The target is an anti-sigma factor antagonist from Spirochaetota: MDNINIAKDVRPGCVLLTVTGAVSSYTYGEFESRVHGALKENHVVLDLSGVTAMSSSGLGVLISAYDEGLKYQRRLCILNPSESVRRAIELTGFSEMFTVIKSLDELD

The starting design is an antibody Fv: VH: QITLKESGPTLVKPTQTLTLTCTVSGFSLSSSLDNWIRQPPGKALEWLGVILVGNYKNYNAAFMSRLTITKDNSKNQVVLTMNNMDPVDTATYYCARNADLLLFLVFAYWGQGTLVTVSS VL: DIQMTQSPSSLSASVGDRVTITCKASQDIRDWLAWYQQKPGKAPKLLIYDASSRYTGVPDRFSGSGYGTDFTFTISSLQPEDIATYFCQQYYKSSYTFGQGTKLEIK

Modelled complex:
Amino acid sequence: MDNINIAKDVRPGCVLLTVTGAVSSYTYGEFESRVHGALKENHVVLDLSGVTAMSSSGLGVLISAYDEGLKYQRRLCILNPSESVRRAIELTGFSEMFTVIKSLDELD
Amino acid sequence: QITLKESGPTLVKPTQTLTLTCTVSGFSLSSSLDNWIRQPPGKALEWLGVILVGNYKNYNAAFMSRLTITKDNSKNQVVLTMNNMDPVDTATYYCARNADLLLFLVFAYWGQGTLVTVSS
Amino acid sequence: DIQMTQSPSSLSASVGDRVTITCKASQDIRDWLAWYQQKPGKAPKLLIYDASSRYTGVPDRFSGSGYGTDFTFTISSLQPEDIATYFCQQYYKSSYTFGQGTKLEIK
């Protein structure tokens, strides 16, 4: 059974979500709910360094969240994506759509 | 009900530029992913490219040097422009849309297609 | 680009038969594969996505399986209205690519 853990940290100017585990056909719904919920509060940073697997539905959540962020005039940034996440974004051709950062200091 | 319809010339001479328009109804283009896909007679489908929200575009590498996809949300139109047409570009051209953003890489809605013939 | 190779290129079967079509990818595409049905003069219809999930409204007789490079599409009991060409599509790596198709006819 796939498990996901999403920890929330409210910071000055953004909400940080730290995601650990697999984003799969079984877990993408919780991932979607937490990301969209955070976008209603502020700009969102997704720490995806602990993501062990990224399904096509998980990538779809990232695209859906990017689109939702435009509606609220809020940014979605990806912090330290794991190799699995990085490959999914790069291979499918969406590298330039997302803002990928290596540290929170890049948000200044 | 979502509908897509391709329009434009059916005959183009070699070296000319093809412009096709896809008119979309039943949803706002500002939140859709719109693709152009073609099918040469008797051959496999070829994905040409997509235009997404925020005007992000992704083109098939084989066509990117002569291909432009734009959209006009006020007219609900997606436009394909393809330069320097050649007889091998003869195909039925489709506009197609994903079912939703979670299924954005598969094509659930298609126009009827328009055959474009490239010949002298 | 990832090449998608289907087998067979054509086949004939009787109403009620179990029909199997295969699709091979030139590289690992995980389960990021779709199957389409296309009737003459018509646009394709989406049947299967993520290798094995049926799209909305698709009859239960259509199914798919596979992971990695080898994929199978099955019609459990062929119906007269299933005469069409069937295509696979990978969406793991841009540029997204389609198989050459399998033409299915009734004997």

Binder residues are labelled HC (heavy chain) or LC (light chain) and numbered sequentially along each chain; unlabelled residues belong to the target. The site is largely helical and spans two segments, roughly Ser55 to Leu70 and Arg87 to Met97. In the starting design, CDR-H3 lays nonpolar side chains over Leu59, Gly60, Ile63 and Phe94, while CDR-H2 covers the flank around Tyr66 and Met97. The light chain meets Ser56, Leu91 and Thr92.

All structures and effects on binding are a model's predictions, presumably reasonable but not measured. Each mutant is made from and compared with the working design, the best one up to that point.

## Mutant 1: HC L101N

HC L101N ranks far worse than the starting design. HC Leu101, in CDR-H3, rests against Ser64 and Asp67, whereas the asparagine mutant cannot be placed reliably on the target. Although both neighbours are polar, the position may need a nonpolar surface more than an amide that is costly to pull out of water.

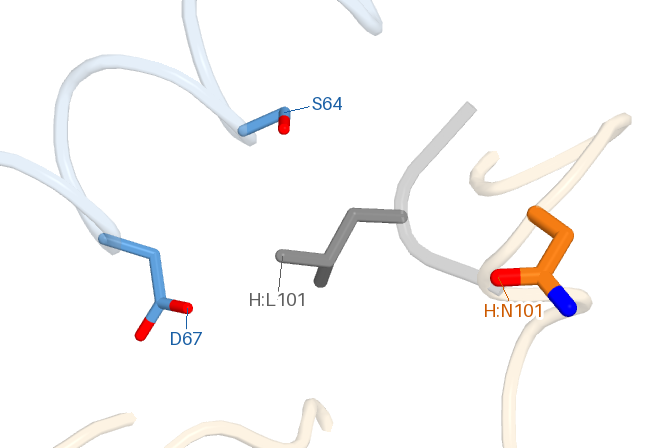
HC L101N is laid onto the earlier pose beside Ser64 and Asp67, with the old side chain gray, the new one orange and target residues blue. In every panel, a dashed line is a polar contact in that particular model; the text goes by what most predictions agree on, which may be fewer bonds.

## Mutant 2: HC L52I

Predicted binding is greatly reduced by HC L52I. In CDR-H2, leucine touches both Phe94 and Met97, but isoleucine retains only Phe94. Farther away, LC Trp32 loses Leu59 and LC Asp50 loses its hydrogen bond to Ser56. Moving the side-chain branch closer to the backbone apparently disturbs the fit across both chains.

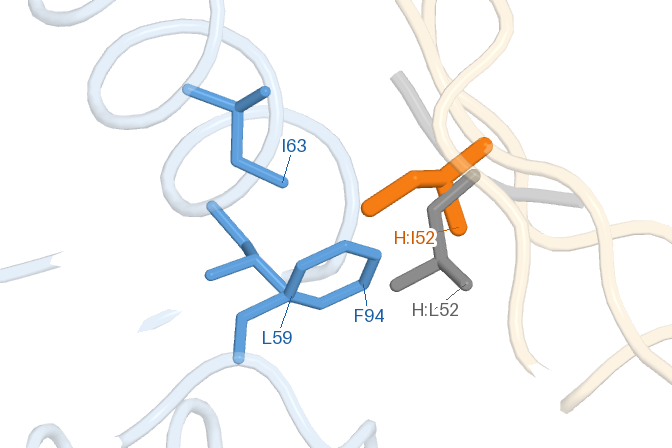
HC L52I is shown with Leu59, Ile63 and Phe94, the old binder superposed on the new pose.

## Mutant 3: HC S30Y + LC W32Y

HC S30Y + LC W32Y is predicted to be very harmful. HC Ser30 only grazes Asp67, and its replacement hydrogen bonds to Glu32. LC Trp32 covers Ser55, Ser56, Leu59 and Thr92, whereas LC Tyr32 lies against Arg87 and hydrogen bonds to Glu83, with the binder in a different pose. Losing the broad indole may remove an anchor, but the two edits cannot be separated.

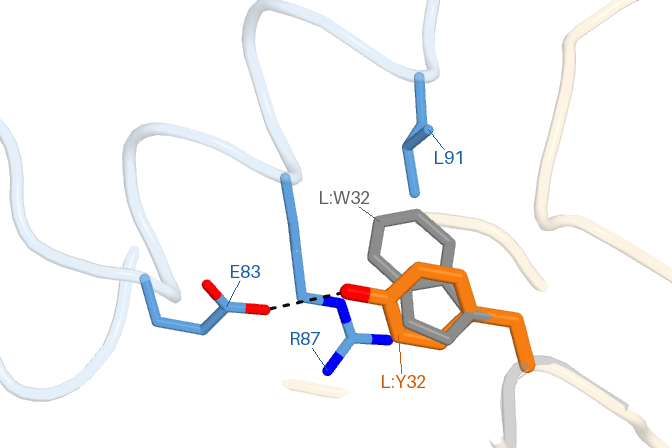
LC W32Y is shown with Glu83, Arg87 and Leu91, the old binder superposed on the new pose.

## Mutant 4: HC L101Q + HC L102I

With HC L101Q + HC L102I, predicted affinity is much lower. The two leucines cover one helix, HC Leu101 at Ser64 and Asp67 and HC Leu102 at Gly60 and Val61. No dependable pose emerges for the mutant. Added polarity, altered branching or both could spoil the close approach to this helix.

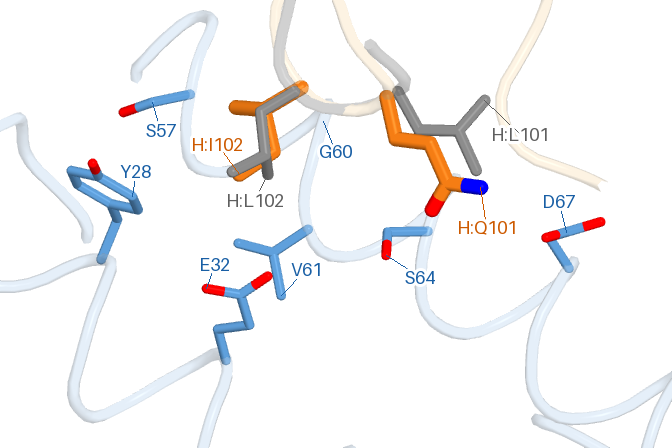
HC L101Q + HC L102I is laid onto the earlier pose near Gly60, Val61, Ser64 and Asp67.

## Mutant 5: HC F104V

The HC F104V mutant is predicted to bind far more weakly. HC Phe104 contacts Leu59, Gly60, Ile63 and Phe94, bridging the two segments of the site. Glycine leaves room on a helix surface for a large ring, and valine is probably too short to fill that space. The mutant's placement is uncertain.

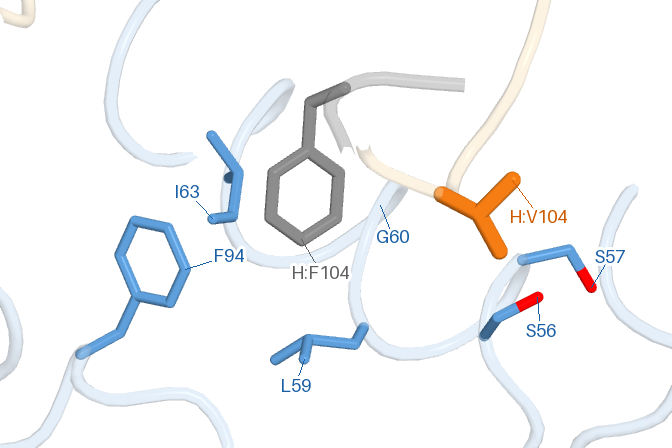
HC F104V is laid onto the earlier pose among Leu59, Gly60, Ile63 and Phe94.

## Mutant 6: LC S94P

LC S94P sharply reduces predicted binding. The backbone of LC Ser94, in CDR-L3, hydrogen bonds to the backbone of Leu91. Proline lacks an amide hydrogen and restricts the shape of the loop, either of which could break this pairing. There is no trustworthy mutant pose to show which applies.

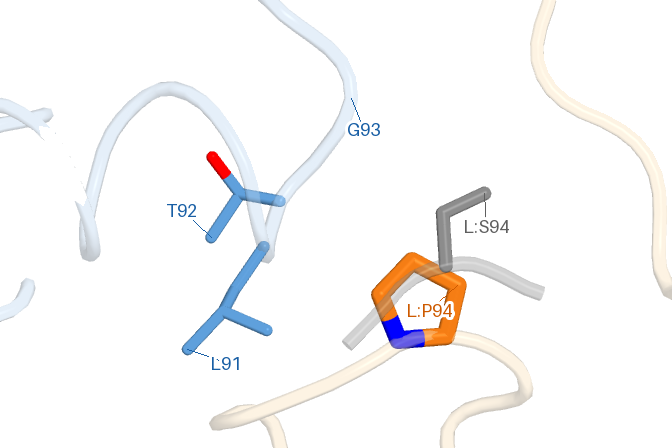
LC S94P is shown beside Leu91, Thr92 and Gly93.

## Mutant 7: HC L101S + LC Y96M

The pair HC L101S + LC Y96M ranks much worse. Serine removes most of the side chain that meets Ser64 and Asp67, and methionine lacks the hydroxyl with which LC Tyr96 can bond to the Thr92 backbone. The mutant has no well-defined pose. Neither edit is isolated, though the result fits the earlier polar substitutions at HC position 101.

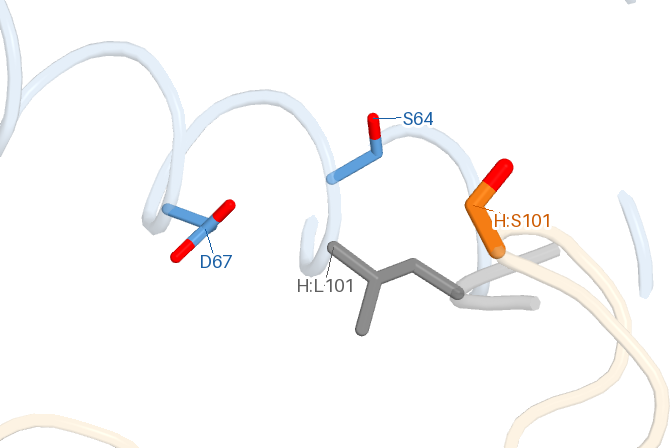
HC L101S is laid onto the earlier pose next to Ser64 and Asp67.

## Mutant 8: HC V53P

HC V53P is predicted to be strongly harmful, so the starting sequence remains the working design. HC Val53 sits against Tyr66, Asp67 and Leu70, and with proline the binder's position becomes unreliable. The constrained backbone may keep CDR-H2 from seating in this particular sequence context.

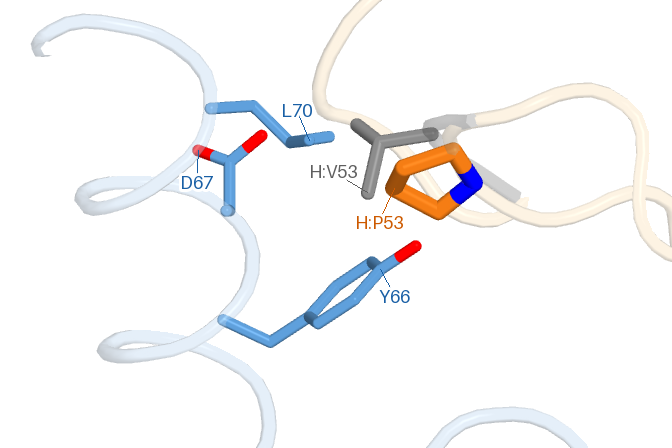
HC V53P is laid onto the earlier pose beside Tyr66, Asp67 and Leu70.

## Mutant 9: HC Y56F + LC K93A

Predicted binding is improved by HC Y56F + LC K93A, and both edits enter the working design. HC Phe56 keeps the ring contacts with Phe94, Glu96 and Met97 but gives up tyrosine's hydrogen bond to the Gly93 backbone. LC Ala93 touches Leu91, as lysine does. Removing a flexible, charged side chain beside a leucine may help, but the contacts do not explain the gain or assign it to one edit.

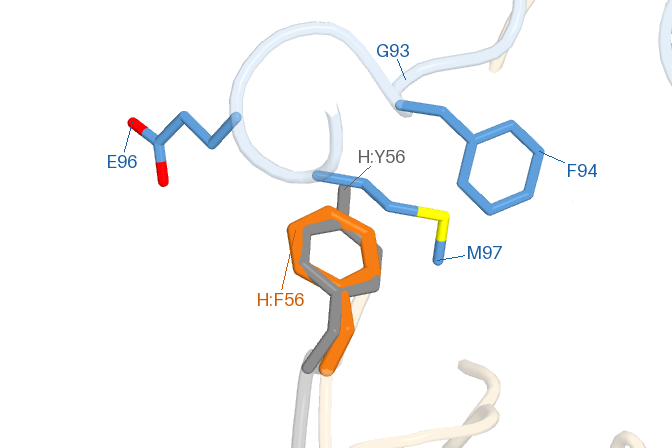
HC Y56F is shown with Gly93, Phe94, Glu96 and Met97.

## Mutant 10: LC R30E

The LC R30E mutant is predicted to bind more tightly and becomes the working design. LC Arg30, in CDR-L1, hydrogen bonds to the Met54 backbone, and in the starting structure it lies close to the likewise positive Arg87. Glutamate trades that bond for a salt bridge with Arg87, which also gains a hydrogen bond with LC Tyr92. Turning repulsion into attraction is the likely benefit.

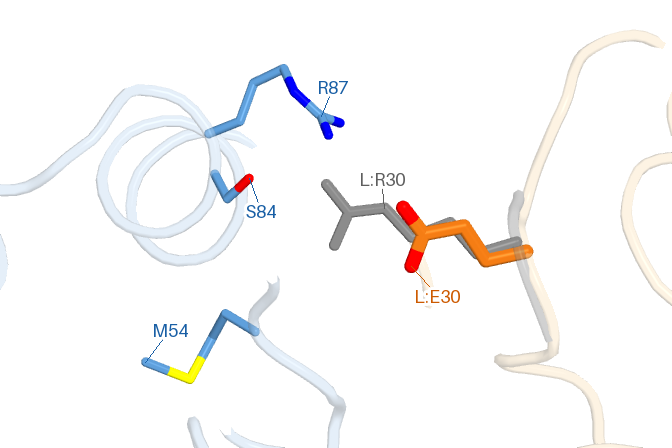
LC R30E is shown with Met54, Ser84 and Arg87.

## Mutant 11: HC V53P

Made again in the current working design, HC V53P leaves predicted binding about unchanged and is not kept. Proline contacts Met97 in place of valine's Tyr66 and Asp67. HC Leu102 gains Glu32, while LC Tyr92 loses its bond to Arg87. The contrast with mutant 8 suggests that the intervening edits let the interface absorb a local rearrangement.

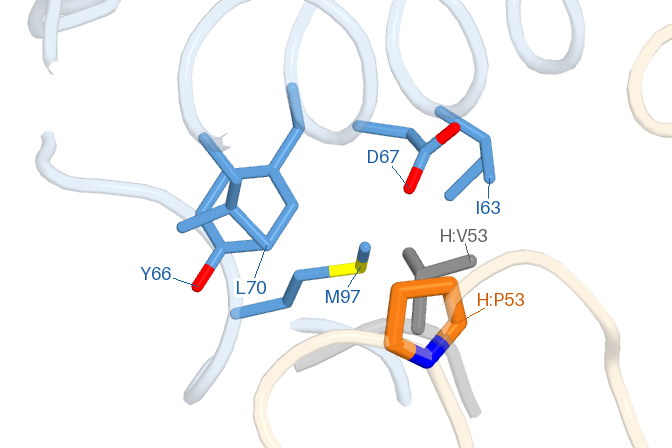
HC V53P is shown near Tyr66, Asp67, Leu70 and Met97.

## Mutant 12: LC E30D

LC E30D ranks about the same, and glutamate stays. Aspartate preserves the salt bridge with Arg87, while LC Tyr91 picks up Ser56 and LC Tyr96 settles against Thr92. The negative charge seems to matter more than side-chain length, perhaps because the flexible arginine can reach either acid.

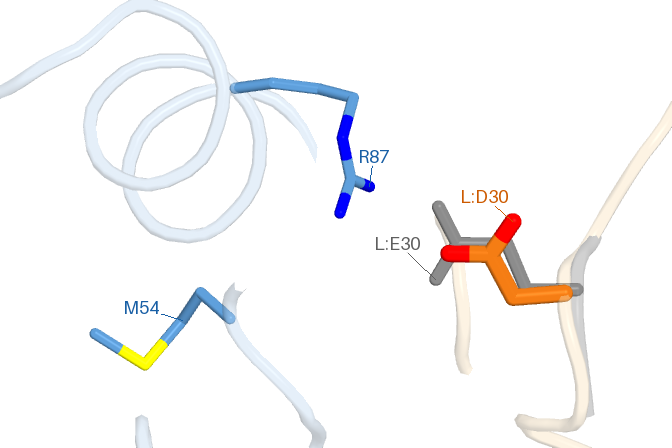
LC E30D is shown with Met54 and Arg87.

## Mutant 13: HC F56Y

The reversion HC F56Y is predicted to be harmless but offers no gain, so it is not adopted. In the working design HC Phe56 touches Tyr66, Glu96 and Met97; tyrosine keeps the last two without regaining the Gly93 bond. LC Tyr96 adds contact with Thr92, and LC Tyr92 loses its bond to Arg87. Either ring appears adequate, which hints that LC K93A matters more in mutant 9, although the background differs.

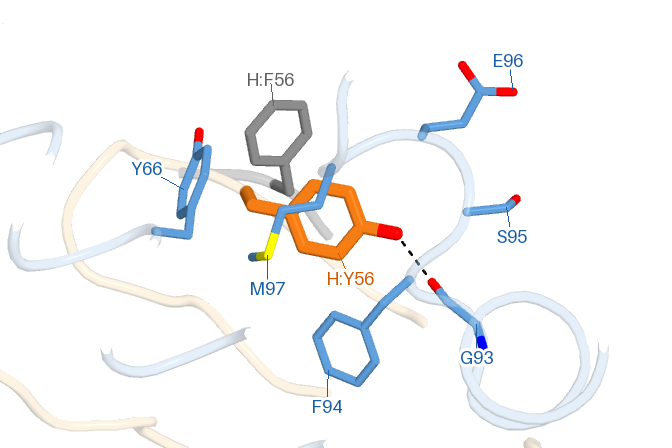
HC F56Y is shown near Tyr66, Gly93, Phe94, Glu96 and Met97.

## Mutant 14: HC F56Y + LC A93G

Predicted affinity is far lower for HC F56Y + LC A93G. The HC ring still meets Tyr66, Glu96 and Met97, but alanine's contact with Leu91 dwindles to glycine's faint touch on Leu91 and Thr92. Thr92 also loses its contact with HC Leu105 and its backbone hydrogen bond with LC Tyr96. Since HC F56Y alone is neutral, glycine is the probable cause, removing a useful methyl group and perhaps loosening CDR-L3.

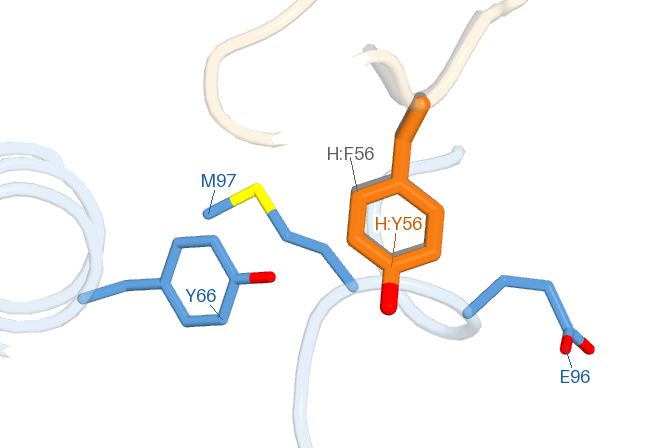
HC F56Y is shown with Tyr66, Glu96 and Met97.

## Mutant 15: HC L105K

HC L105K ranks far worse than the working design. Leucine fits against Thr92 and Phe94, whereas lysine only brushes Leu91 and Thr92. Both HC Asn58 and LC Tyr96 lose their hydrogen bonds to the Thr92 backbone. A charge is probably hard to accommodate beside Phe94, and the disruption seems to spread to neighbouring polar contacts.

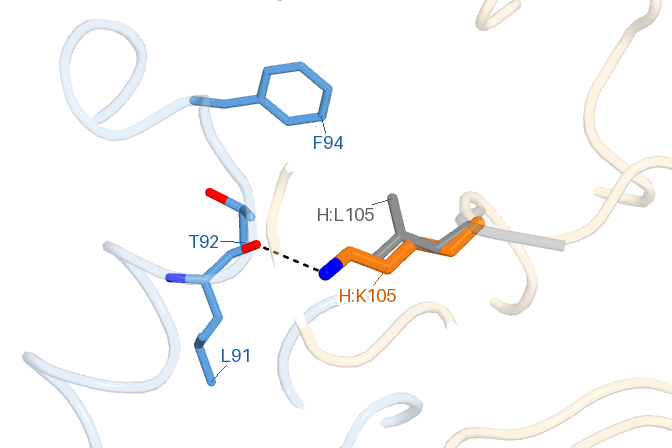
HC L105K is shown with Leu91, Thr92 and Phe94.

## Mutant 16: HC L101V

With HC L101V, predicted binding is essentially unchanged, and leucine is retained. Valine makes only marginal contact with Gly60 and Ser64, where leucine lies against Ser64 and Asp67. HC Phe104 exchanges Leu59 and Phe94 for Ser64, HC Leu102 gains Glu32, and LC Tyr96 gains contact with Thr92. Nonpolar character may count for more than size here, though the polar substitutions belong to an earlier, possibly less tolerant background.

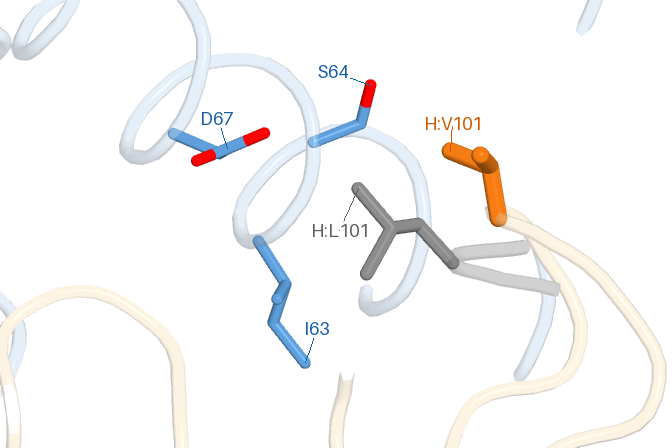
HC L101V is shown with Ile63, Ser64 and Asp67.

## Mutant 17: HC L33A

HC L33A is predicted to be helpful and joins the working design. HC Leu33, in CDR-H1, touches Phe94, while alanine has no consistent contact with the target. Other residues gain instead: HC Leu52 reaches Ile63, HC Phe56 reaches Phe94 and HC Leu102 reaches Glu32. The smaller side chain plausibly relieves crowding and lets the surrounding loops fit more closely.

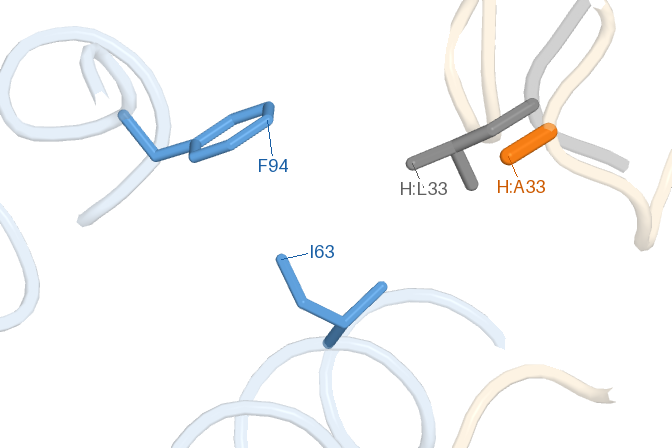
HC L33A is shown with Ile63 and Phe94.

## The final design

The best design overall is mutant 17, which carries HC L33A + HC Y56F + LC R30E + LC K93A. It ranks far better than the start, and its interface is predicted with confidence.

Its sequence is: VH: QITLKESGPTLVKPTQTLTLTCTVSGFSLSSSADNWIRQPPGKALEWLGVILVGNFKNYNAAFMSRLTITKDNSKNQVVLTMNNMDPVDTATYYCARNADLLLFLVFAYWGQGTLVTVSS VL: DIQMTQSPSSLSASVGDRVTITCKASQDIEDWLAWYQQKPGKAPKLLIYDASSRYTGVPDRFSGSGYGTDFTFTISSLQPEDIATYFCQQYYASSYTFGQGTKLEIK

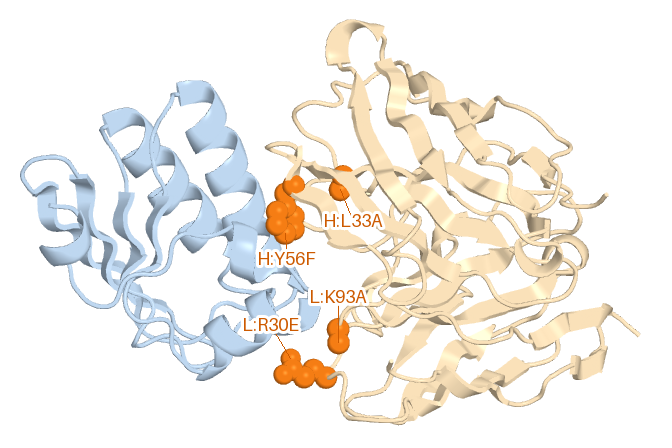
The whole final complex is shown with the target pale blue, the binder pale orange and the side chains that differ from the start as orange spheres.

## What the target wants from a binder

The predictions favor a nonpolar centre over Leu59, Gly60, Ile63 and Phe94. It is built from a large ring at HC Phe104 and leucines at HC positions 52 and 105, with HC Leu102 alongside. HC position 101 accepts leucine or valine, and HC position 56 accepts phenylalanine or tyrosine against Glu96 and Met97. A small residue at HC position 33 appears to leave room for this group.

Around that centre, the predictions favor an acid at LC position 30 facing Arg87 and alanine at LC position 93 against Leu91. The final model retains LC Trp32 across Ser55, Ser56, Leu59 and Thr92, together with hydrogen bonds from LC Ser94, LC Tyr96 and HC Asn58 to the backbone of Leu91 or Thr92. LC Asp50 also bonds to Ser56, and HC Ser31 to Asp67 and Lys71, although neither is tested by an edit.

The predictions disfavor polar or charged replacements for HC Leu101 and HC Leu105, shrinking HC Phe104, isoleucine at HC position 52, and glycine at LC position 93 or proline at LC position 94. Proline at HC position 53 is tolerated only in an improved background, so an edit's predicted effect in one design need not carry over to another.